# Side-chain changes in a minibinder against a DUF3597 domain-containing protein

The starting design was a 64-residue minibinder with three helices, modelled against a DUF3597 domain-containing protein from Pseudomonadota.

Target sequence: MGIFSSIWNKITGHKPKAAPQPTPAPSAQPAPGAAPAPTPALPPVDVEAVLSDLAASKGGGGNWRTSIVDLLKLLDLDSSLAARKELAEELNVHAGEHGSAEQNIALSKAVWKKLAENGGQVPASLRD

Starting binder sequence: GVKESDLKNALEDAKYILEKKAGSVSSASEDEIQKVAEEVASFWFQGEDVKEGAALLKERLMNS

Computed backbone of the complex, before any changes:
């Protein structure tokens, strides 16, 4: 399971307190060694709302909308150079040296784009 | 304040960038170390902690 999958799982596993979600019916368990099937026809996950709520509960998340470091820290994920190098390989991001401002900005944008591709509601300003 | 875990990670970023630009941290000029420390600190720290973080990064890079 890659770094992006961990980001997605953290976001989809957090429920904003303002929007109670219906509990899905119990589903068939996946076979051993297989990942569970994603729940089809889920309502779109409002990624910005989830992250805003999480940031508020932690007393702020810094510049999590535009900083990959702050986003990873907000999600309690590894934010080290090694993790960001792995994420860059997963998303094919090569805008500058690892750890540079150019590369970190490009990583953040790539994550937002990938979240939108996975079915998250992401404002266009963050994807672009 | 500046957390040691953040400072350690920021130092790894700064060392990597300097190795790519100058061949090694010890070959980098003080001015180049200062510029990289400021850039990296802006991603790892917030508000007034950015100045403190940059100063700590520069100190560690100069002593490495």

All structures and effects on binding were computed rather than measured.

The binder met the target mainly through its first two helices. On helix 1, D6 and D13 formed salt bridges with target K73 and R84, respectively, and D13 also touched target G99. Further along, Y16 lay against target L81 and H98, I17 against target G99 and S100, and K20 against target E97.

On helix 2, E39 hydrogen-bonded to the backbone of target A101, F43 rested on target A101, N104 and I105, and W44 covered target V69 and S79. In the following loop, Q46 hydrogen-bonded to target N63 and D70.

## F43Q + Q46H

With F43Q + Q46H applied to the starting design, predicted binding went up. Q43 kept the contact with target A101 and gave up target I105, while its amide made a hydrogen bond to target N104 that phenylalanine could not offer. H46 lost the bond to target N63, but retained the one to target D70 and settled against target G62.

A polar partner for target N104 may have helped, although neither change was tested alone. Both were carried forward in the best design so far.

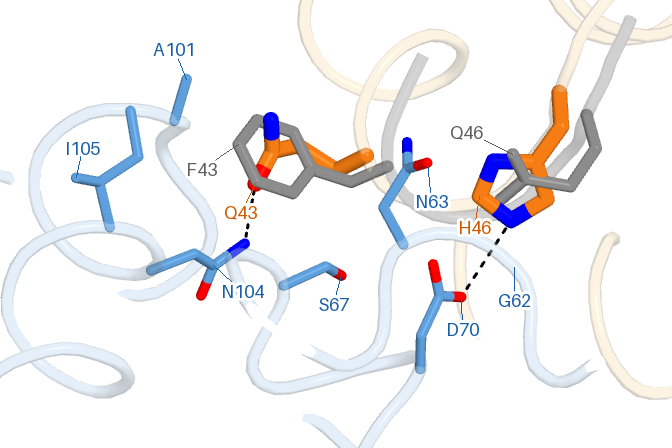
F43Q + Q46H near target G62, N63, D70, A101 and N104, with old side chains in gray, new ones in orange and target residues in blue. These views use one predicted model apiece and draw its polar contacts as dashes; a bond that most other predictions lack is treated as absent in the text.

## D13G + I17H

The prediction for D13G + I17H was a severe impairment. The variant could not be placed reliably on the target, so its contacts are unknown. Glycine removed the carboxylate that had paired with target R84, and it also tends to destabilize helices. Histidine put a polar ring where I17 had fitted against target G99 and S100. Either could have contributed, and neither was kept.

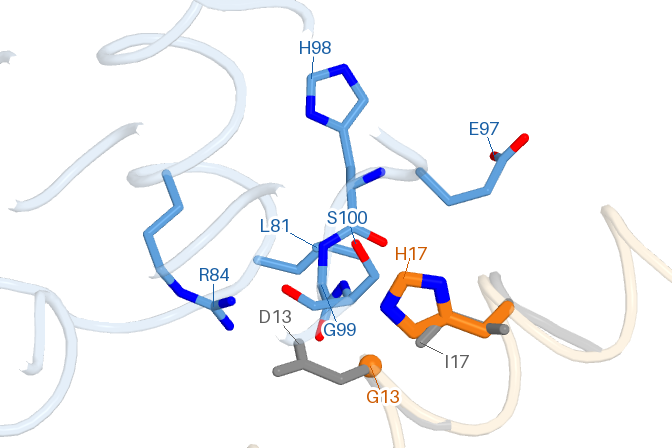
D13G + I17H laid onto the earlier design's pose, near target R84, G99 and S100.

## N9E + H46K

N9E + H46K appeared to hurt modelled binding. Binder N9 had only grazed target S79 and S80, whereas E9 made firmer contact with the latter. K46 stayed against target G62 but lacked the hydrogen bond to target D70, and binder W44 lost its contact with target S79.

Lysine might seem a natural partner for aspartate, yet no salt bridge appeared, suggesting that geometry mattered more than charge at position 46. The variant was set aside.

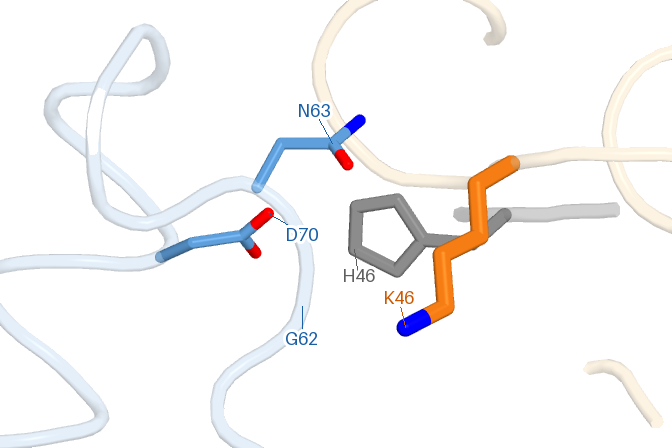
H46K beside target G62, N63 and D70.

## K20H + W44I

For K20H + W44I, computed affinity for the target worsened. H20 touched target E97 as lysine had, although histidine is mostly uncharged at neutral pH and would attract the acid less. I44 held on to target V69 but no longer reached target S79. Weaker charge attraction and a smaller covered surface were both plausible costs, and the best design so far stayed as it was.

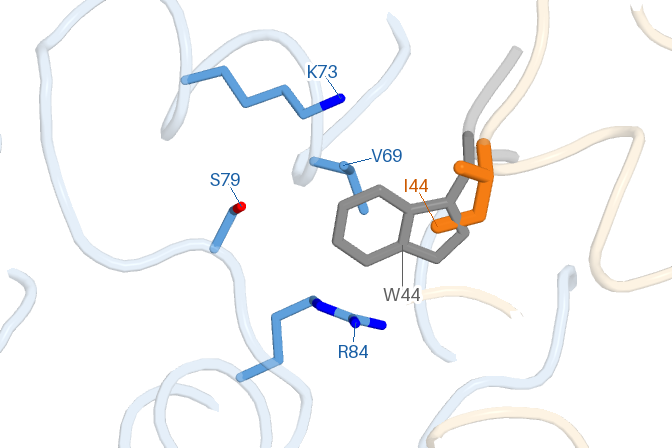
W44I among target V69, K73, S79 and R84.

## D13S + H46K

D13S + H46K seemed to diminish predicted affinity sharply, and was discarded. No dependable binding arrangement emerged. H46K had already appeared in a variant that kept a defined interface and suffered less, which pointed toward D13S as the larger problem. Serine is short and neutral, so it could not reproduce the salt bridge to target R84.

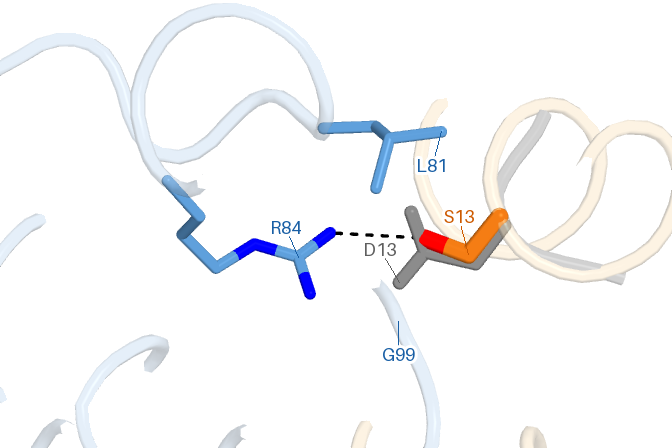
D13S with target L81, R84 and G99.

## E12I + Q43N

When E12I + Q43N was introduced, expected binding went down. I12 lay against target L81, as E12 had. N43, one methylene shorter than glutamine, lost both the contact with target A101 and the hydrogen bond to target N104, and bonded instead to the backbone of target G99.

The amide at position 43 may need glutamine's reach, although a cost from E12I could not be excluded. Neither change was retained.

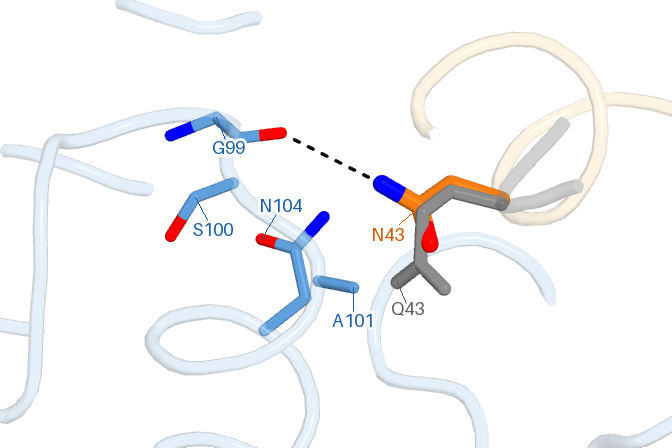
Q43N near target G99, S100, A101 and N104.

## D13N + H46L

D13N + H46L was computed to be a large impairment, and was not adopted. Its position on the target was too uncertain for contacts to be assigned. Asparagine has nearly the shape of aspartate without the charge, while a leucine side chain cannot hydrogen-bond to target D70.

Glycine, serine and asparagine at position 13 had now each accompanied a steep decline. This supported a need for negative charge opposite target R84, although each came with a second change.

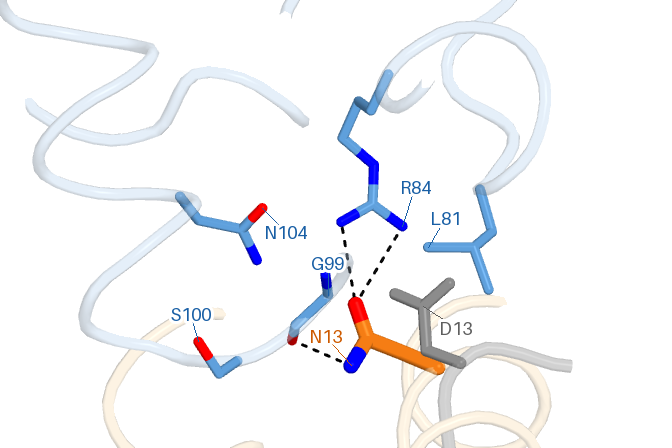
D13N with target L81, R84, G99, S100 and N104.

## I17L + R60I

I17L + R60I appeared to help predicted binding. L17 preserved the contacts with target G99 and S100 and added one with target E97. Leucine branches farther from the backbone than isoleucine, which may fit this target loop better, and it is generally more favorable in a helix.

Position 60, on binder helix 3, had no consistent contact with the target before or after, though an indirect effect remained possible. Both changes entered the best design so far.

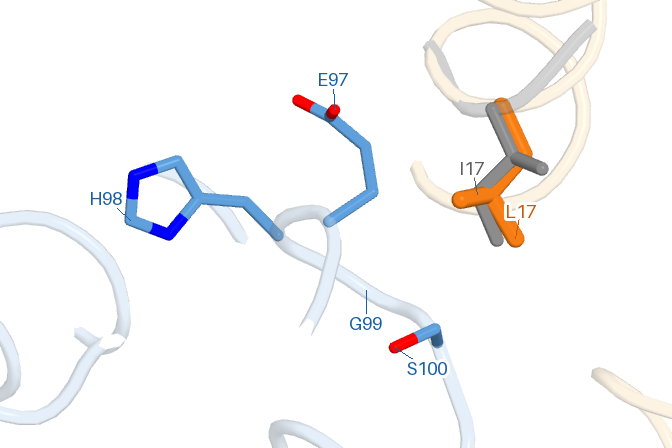
I17L against the target loop of E97, H98, G99 and S100.

## L17I + H46S

Modelled affinity worsened with L17I + H46S. Back at position 17, isoleucine touched only target G99, losing target E97 and S100. The small S46 made no lasting contact where histidine had engaged target G62 and D70. Binder E39 gained a contact with target S100, but this apparently did not offset the thinning of two separate patches. L17 and H46 stayed.

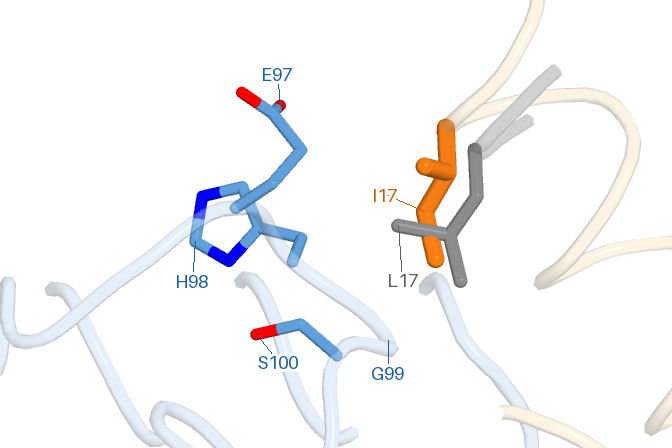
L17I beside target E97, H98, G99 and S100.

## V2P + L56I

V2P + L56I seemed to enhance computed affinity, and both changes were carried forward. Position 2 lay in the binder's N-terminal loop and position 56 in helix 3, and neither engaged the target steadily with its old or new side chain. The contacts therefore did not explain the gain. A stiffer terminus or altered packing within the binder was conceivable.

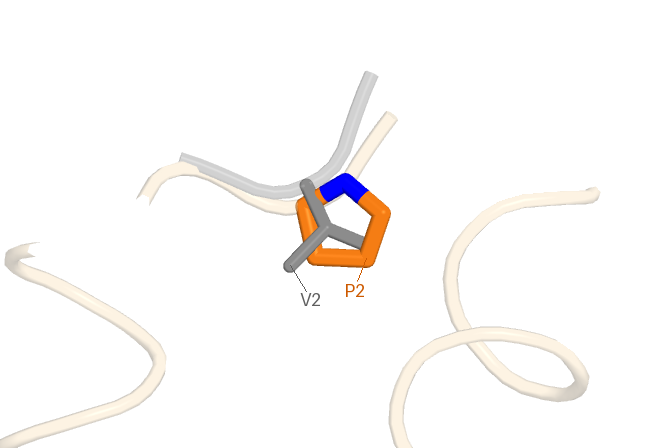
V2P, with no target residue close enough to be drawn.

## E12W + E39K

With E12W + E39K in place, predicted binding fell steeply. The variant had no well-defined placement and was dropped. E12 had rested on target L81, and tryptophan added considerable bulk there. E39 had hydrogen-bonded to the backbone of target A101, an acceptor role that a lysine side chain cannot fill. The pair also made the binder more positive, and these possible causes could not be separated.

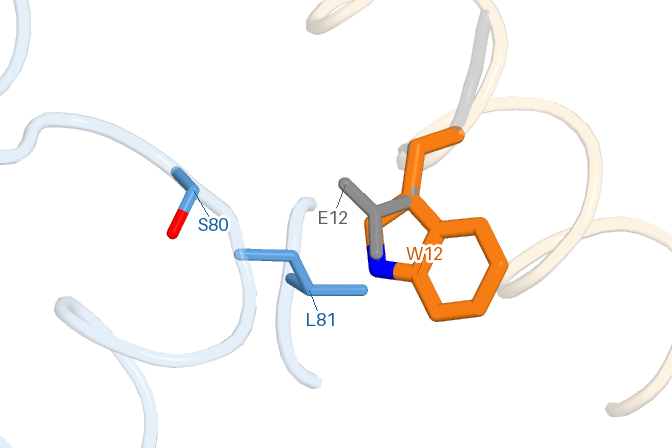
E12W laid onto the earlier design's pose, next to target S80 and L81.

## K3S + S27K

The prediction for K3S + S27K was a probable wash. Both positions sat in binder loops and had no persistent contact with the target in either form. The pair in effect moved a lysine between two sites outside the interface and preserved the net charge, consistent with the flat result. The best design so far was unchanged.

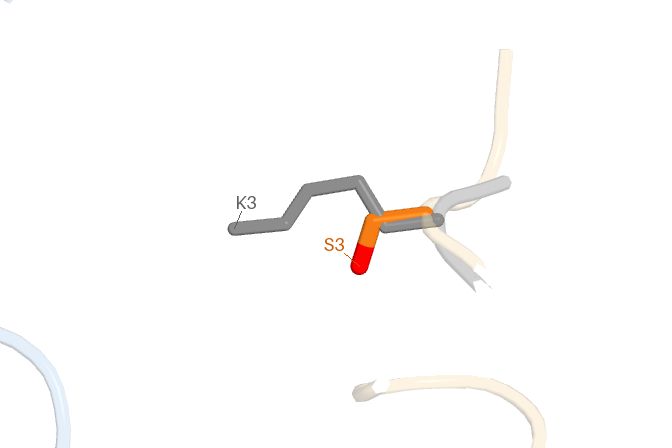
K3S, with no target residue near enough to show.

## N9Q + Y16L

N9Q + Y16L appeared to hurt modelled binding badly. In the best design so far, Y16 spread across target L81, K85, E97 and H98 and hydrogen-bonded to target E97. Leucine retained only target L81 and H98. New contacts from Q9 to target S80 and from D13 to target G99 did not make up the difference.

Loss of the broad ring and its hydrogen bond seemed the likelier cause, though Y16L was not tested alone. The variant was rejected.

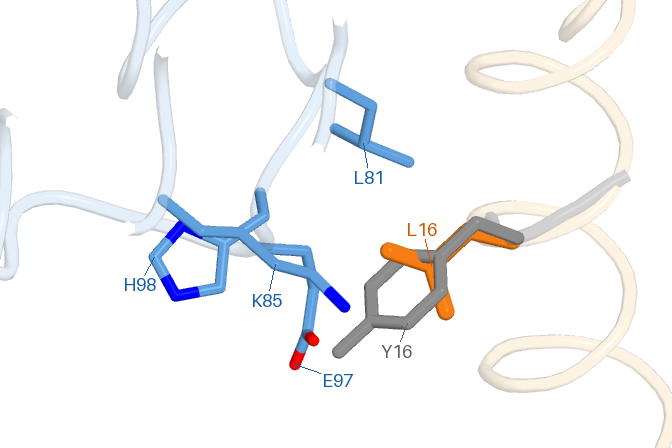
Y16L among target L81, K85, E97 and H98.

## K20F + E39M

After K20F + E39M, expected affinity for the target was lower. F20 still touched target E97 but offered it no complementary charge. M39 lay against target S100 and A101 without the backbone hydrogen bond.

Other binder residues were affected too. Y16 and L17 both lost contact with target E97, including the tyrosine's hydrogen bond, while N9 gained target S80 and W44 gained target K73. The added packing apparently did not replace the lost polar interactions, and neither change was kept.

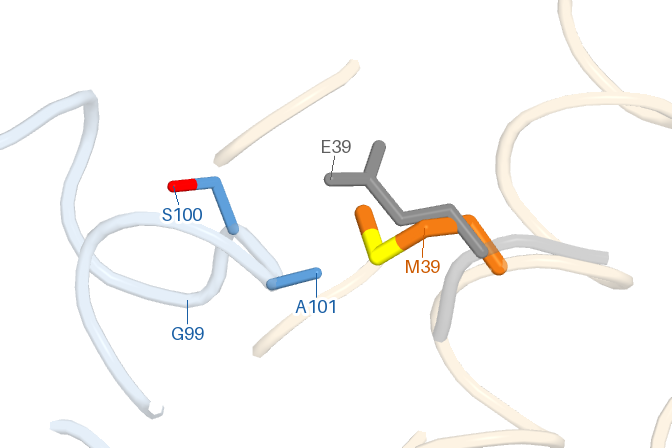
E39M near target G99, S100 and A101.

## Y16D + E39L

Y16D + E39L seemed to diminish predicted affinity greatly, and was not carried forward. No trustworthy model of the complex resulted. Aspartate removed the aromatic surface at position 16 and would have put a negative charge near target E97. The leucine side chain at position 39, like lysine and methionine before it, offered no carboxylate for the backbone of target A101. Both losses may have contributed.

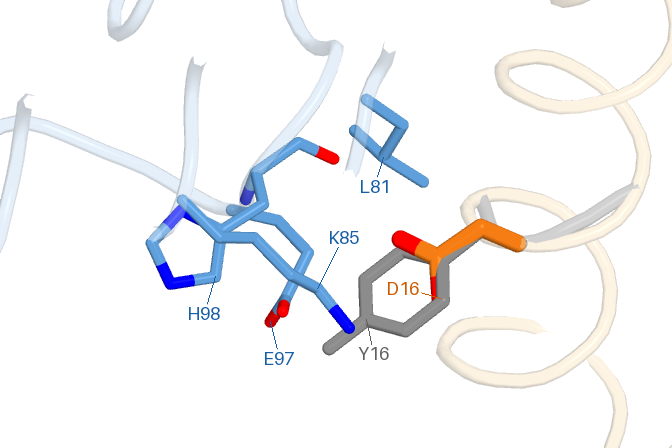
Y16D laid onto the earlier design's pose, with target L81, K85, E97 and H98.

## L17Q + W44Q

When L17Q + W44Q was applied, computed binding dropped by a wide margin. Q17 hydrogen-bonded to the backbone of target G99 but gave up leucine's packing across target E97, G99 and S100. Q44 merely brushed target V69, K73 and R84, where tryptophan had lain against target V69 and S79. Binder N9 gained a hydrogen bond to target S79.

The new hydrogen bonds were apparently a poor exchange for nonpolar packing on both helices. L17 and W44 were retained.

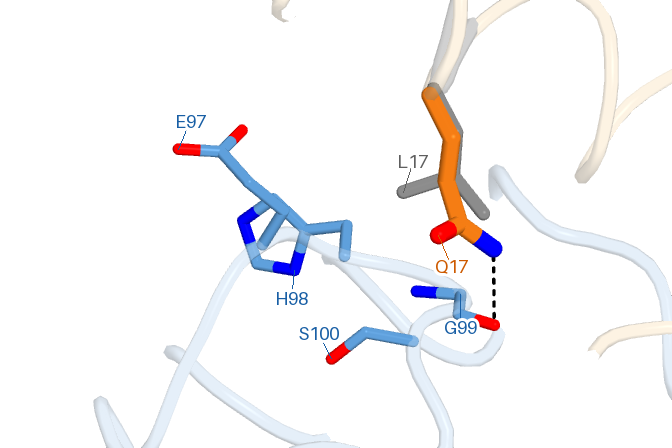
L17Q alongside target E97, H98, G99 and S100.

## G1S + S64Q

G1S + S64Q was modelled as a probable improvement and became the best design so far. The changes fell at the two ends of the binder, where neither the old nor the new residues held a stable contact with the target. The interface contacts offered no explanation for the gain.

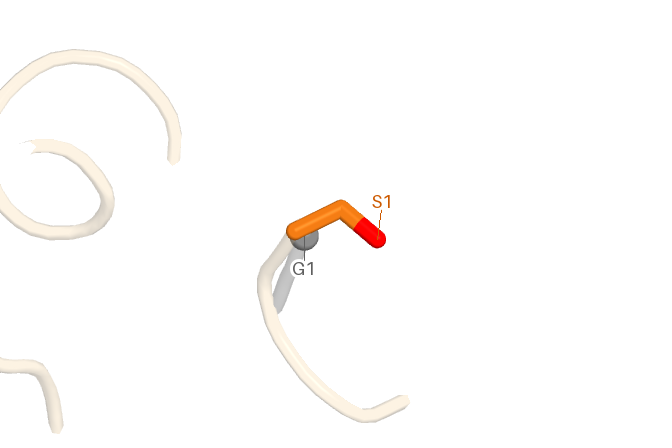
G1S, with no target residue within drawing distance.

## E12D + Y16W

E12D + Y16W seemed to matter little for predicted binding. E12 by now only skimmed target L81, and D12 did the same. W16 reproduced tyrosine's contacts with target L81, K85, E97 and H98, including the hydrogen bond to target E97.

Set beside the leucine and aspartate variants, this suggested that position 16 suited a large aromatic ring bearing a hydrogen-bond donor. With no clear gain, E12 and Y16 stayed.

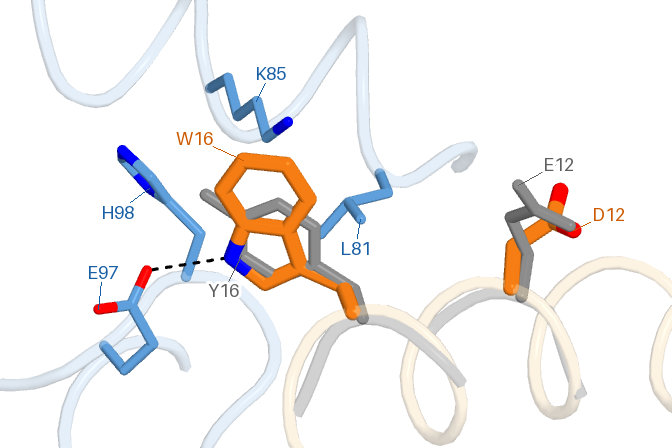
E12D + Y16W near target L81, K85, E97 and H98.

## G1S + V2P + I17L + F43Q + Q46H + L56I + R60I + S64Q

The best design overall combined these eight changes. It was predicted to bind far better than the starting design, and its interface was modelled with confidence. Only I17L, F43Q and Q46H were in steady contact with the target.

Final binder sequence: SPKESDLKNALEDAKYLLEKKAGSVSSASEDEIQKVAEEVASQWFHGEDVKEGAAILKEILMNQ

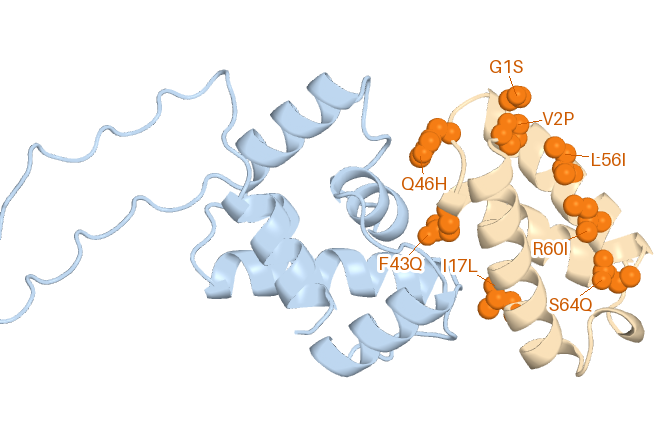
The whole final complex, with the target in pale blue, the binder in pale orange and side chains that differ from the start as orange spheres.

On binder helix 1, the predictions favored aspartate at position 13 opposite target R84, and tyrosine or tryptophan at position 16 to cover target L81, K85 and H98 while bonding to target E97. Leucine was preferred at position 17, against the target loop from E97 to S100. K20 stayed beside target E97, and D6 kept its salt bridge to target K73, although position 6 was never varied.

On helix 2 and the following loop, they favored glutamate at position 39 for the backbone of target A101, glutamine at 43 to reach target N104, tryptophan at 44 to span target V69 and S79, and histidine at 46 to bond with target D70.

Because changes always came in pairs, these preferences remain inferences. Within that limit, the predictions argued against removing the acids at binder positions 13 and 39, replacing the aromatic rings at 16 and 44 with smaller side chains, making 17 polar, shortening 43, or giving up the charge at 20 or the hydrogen bond at 46.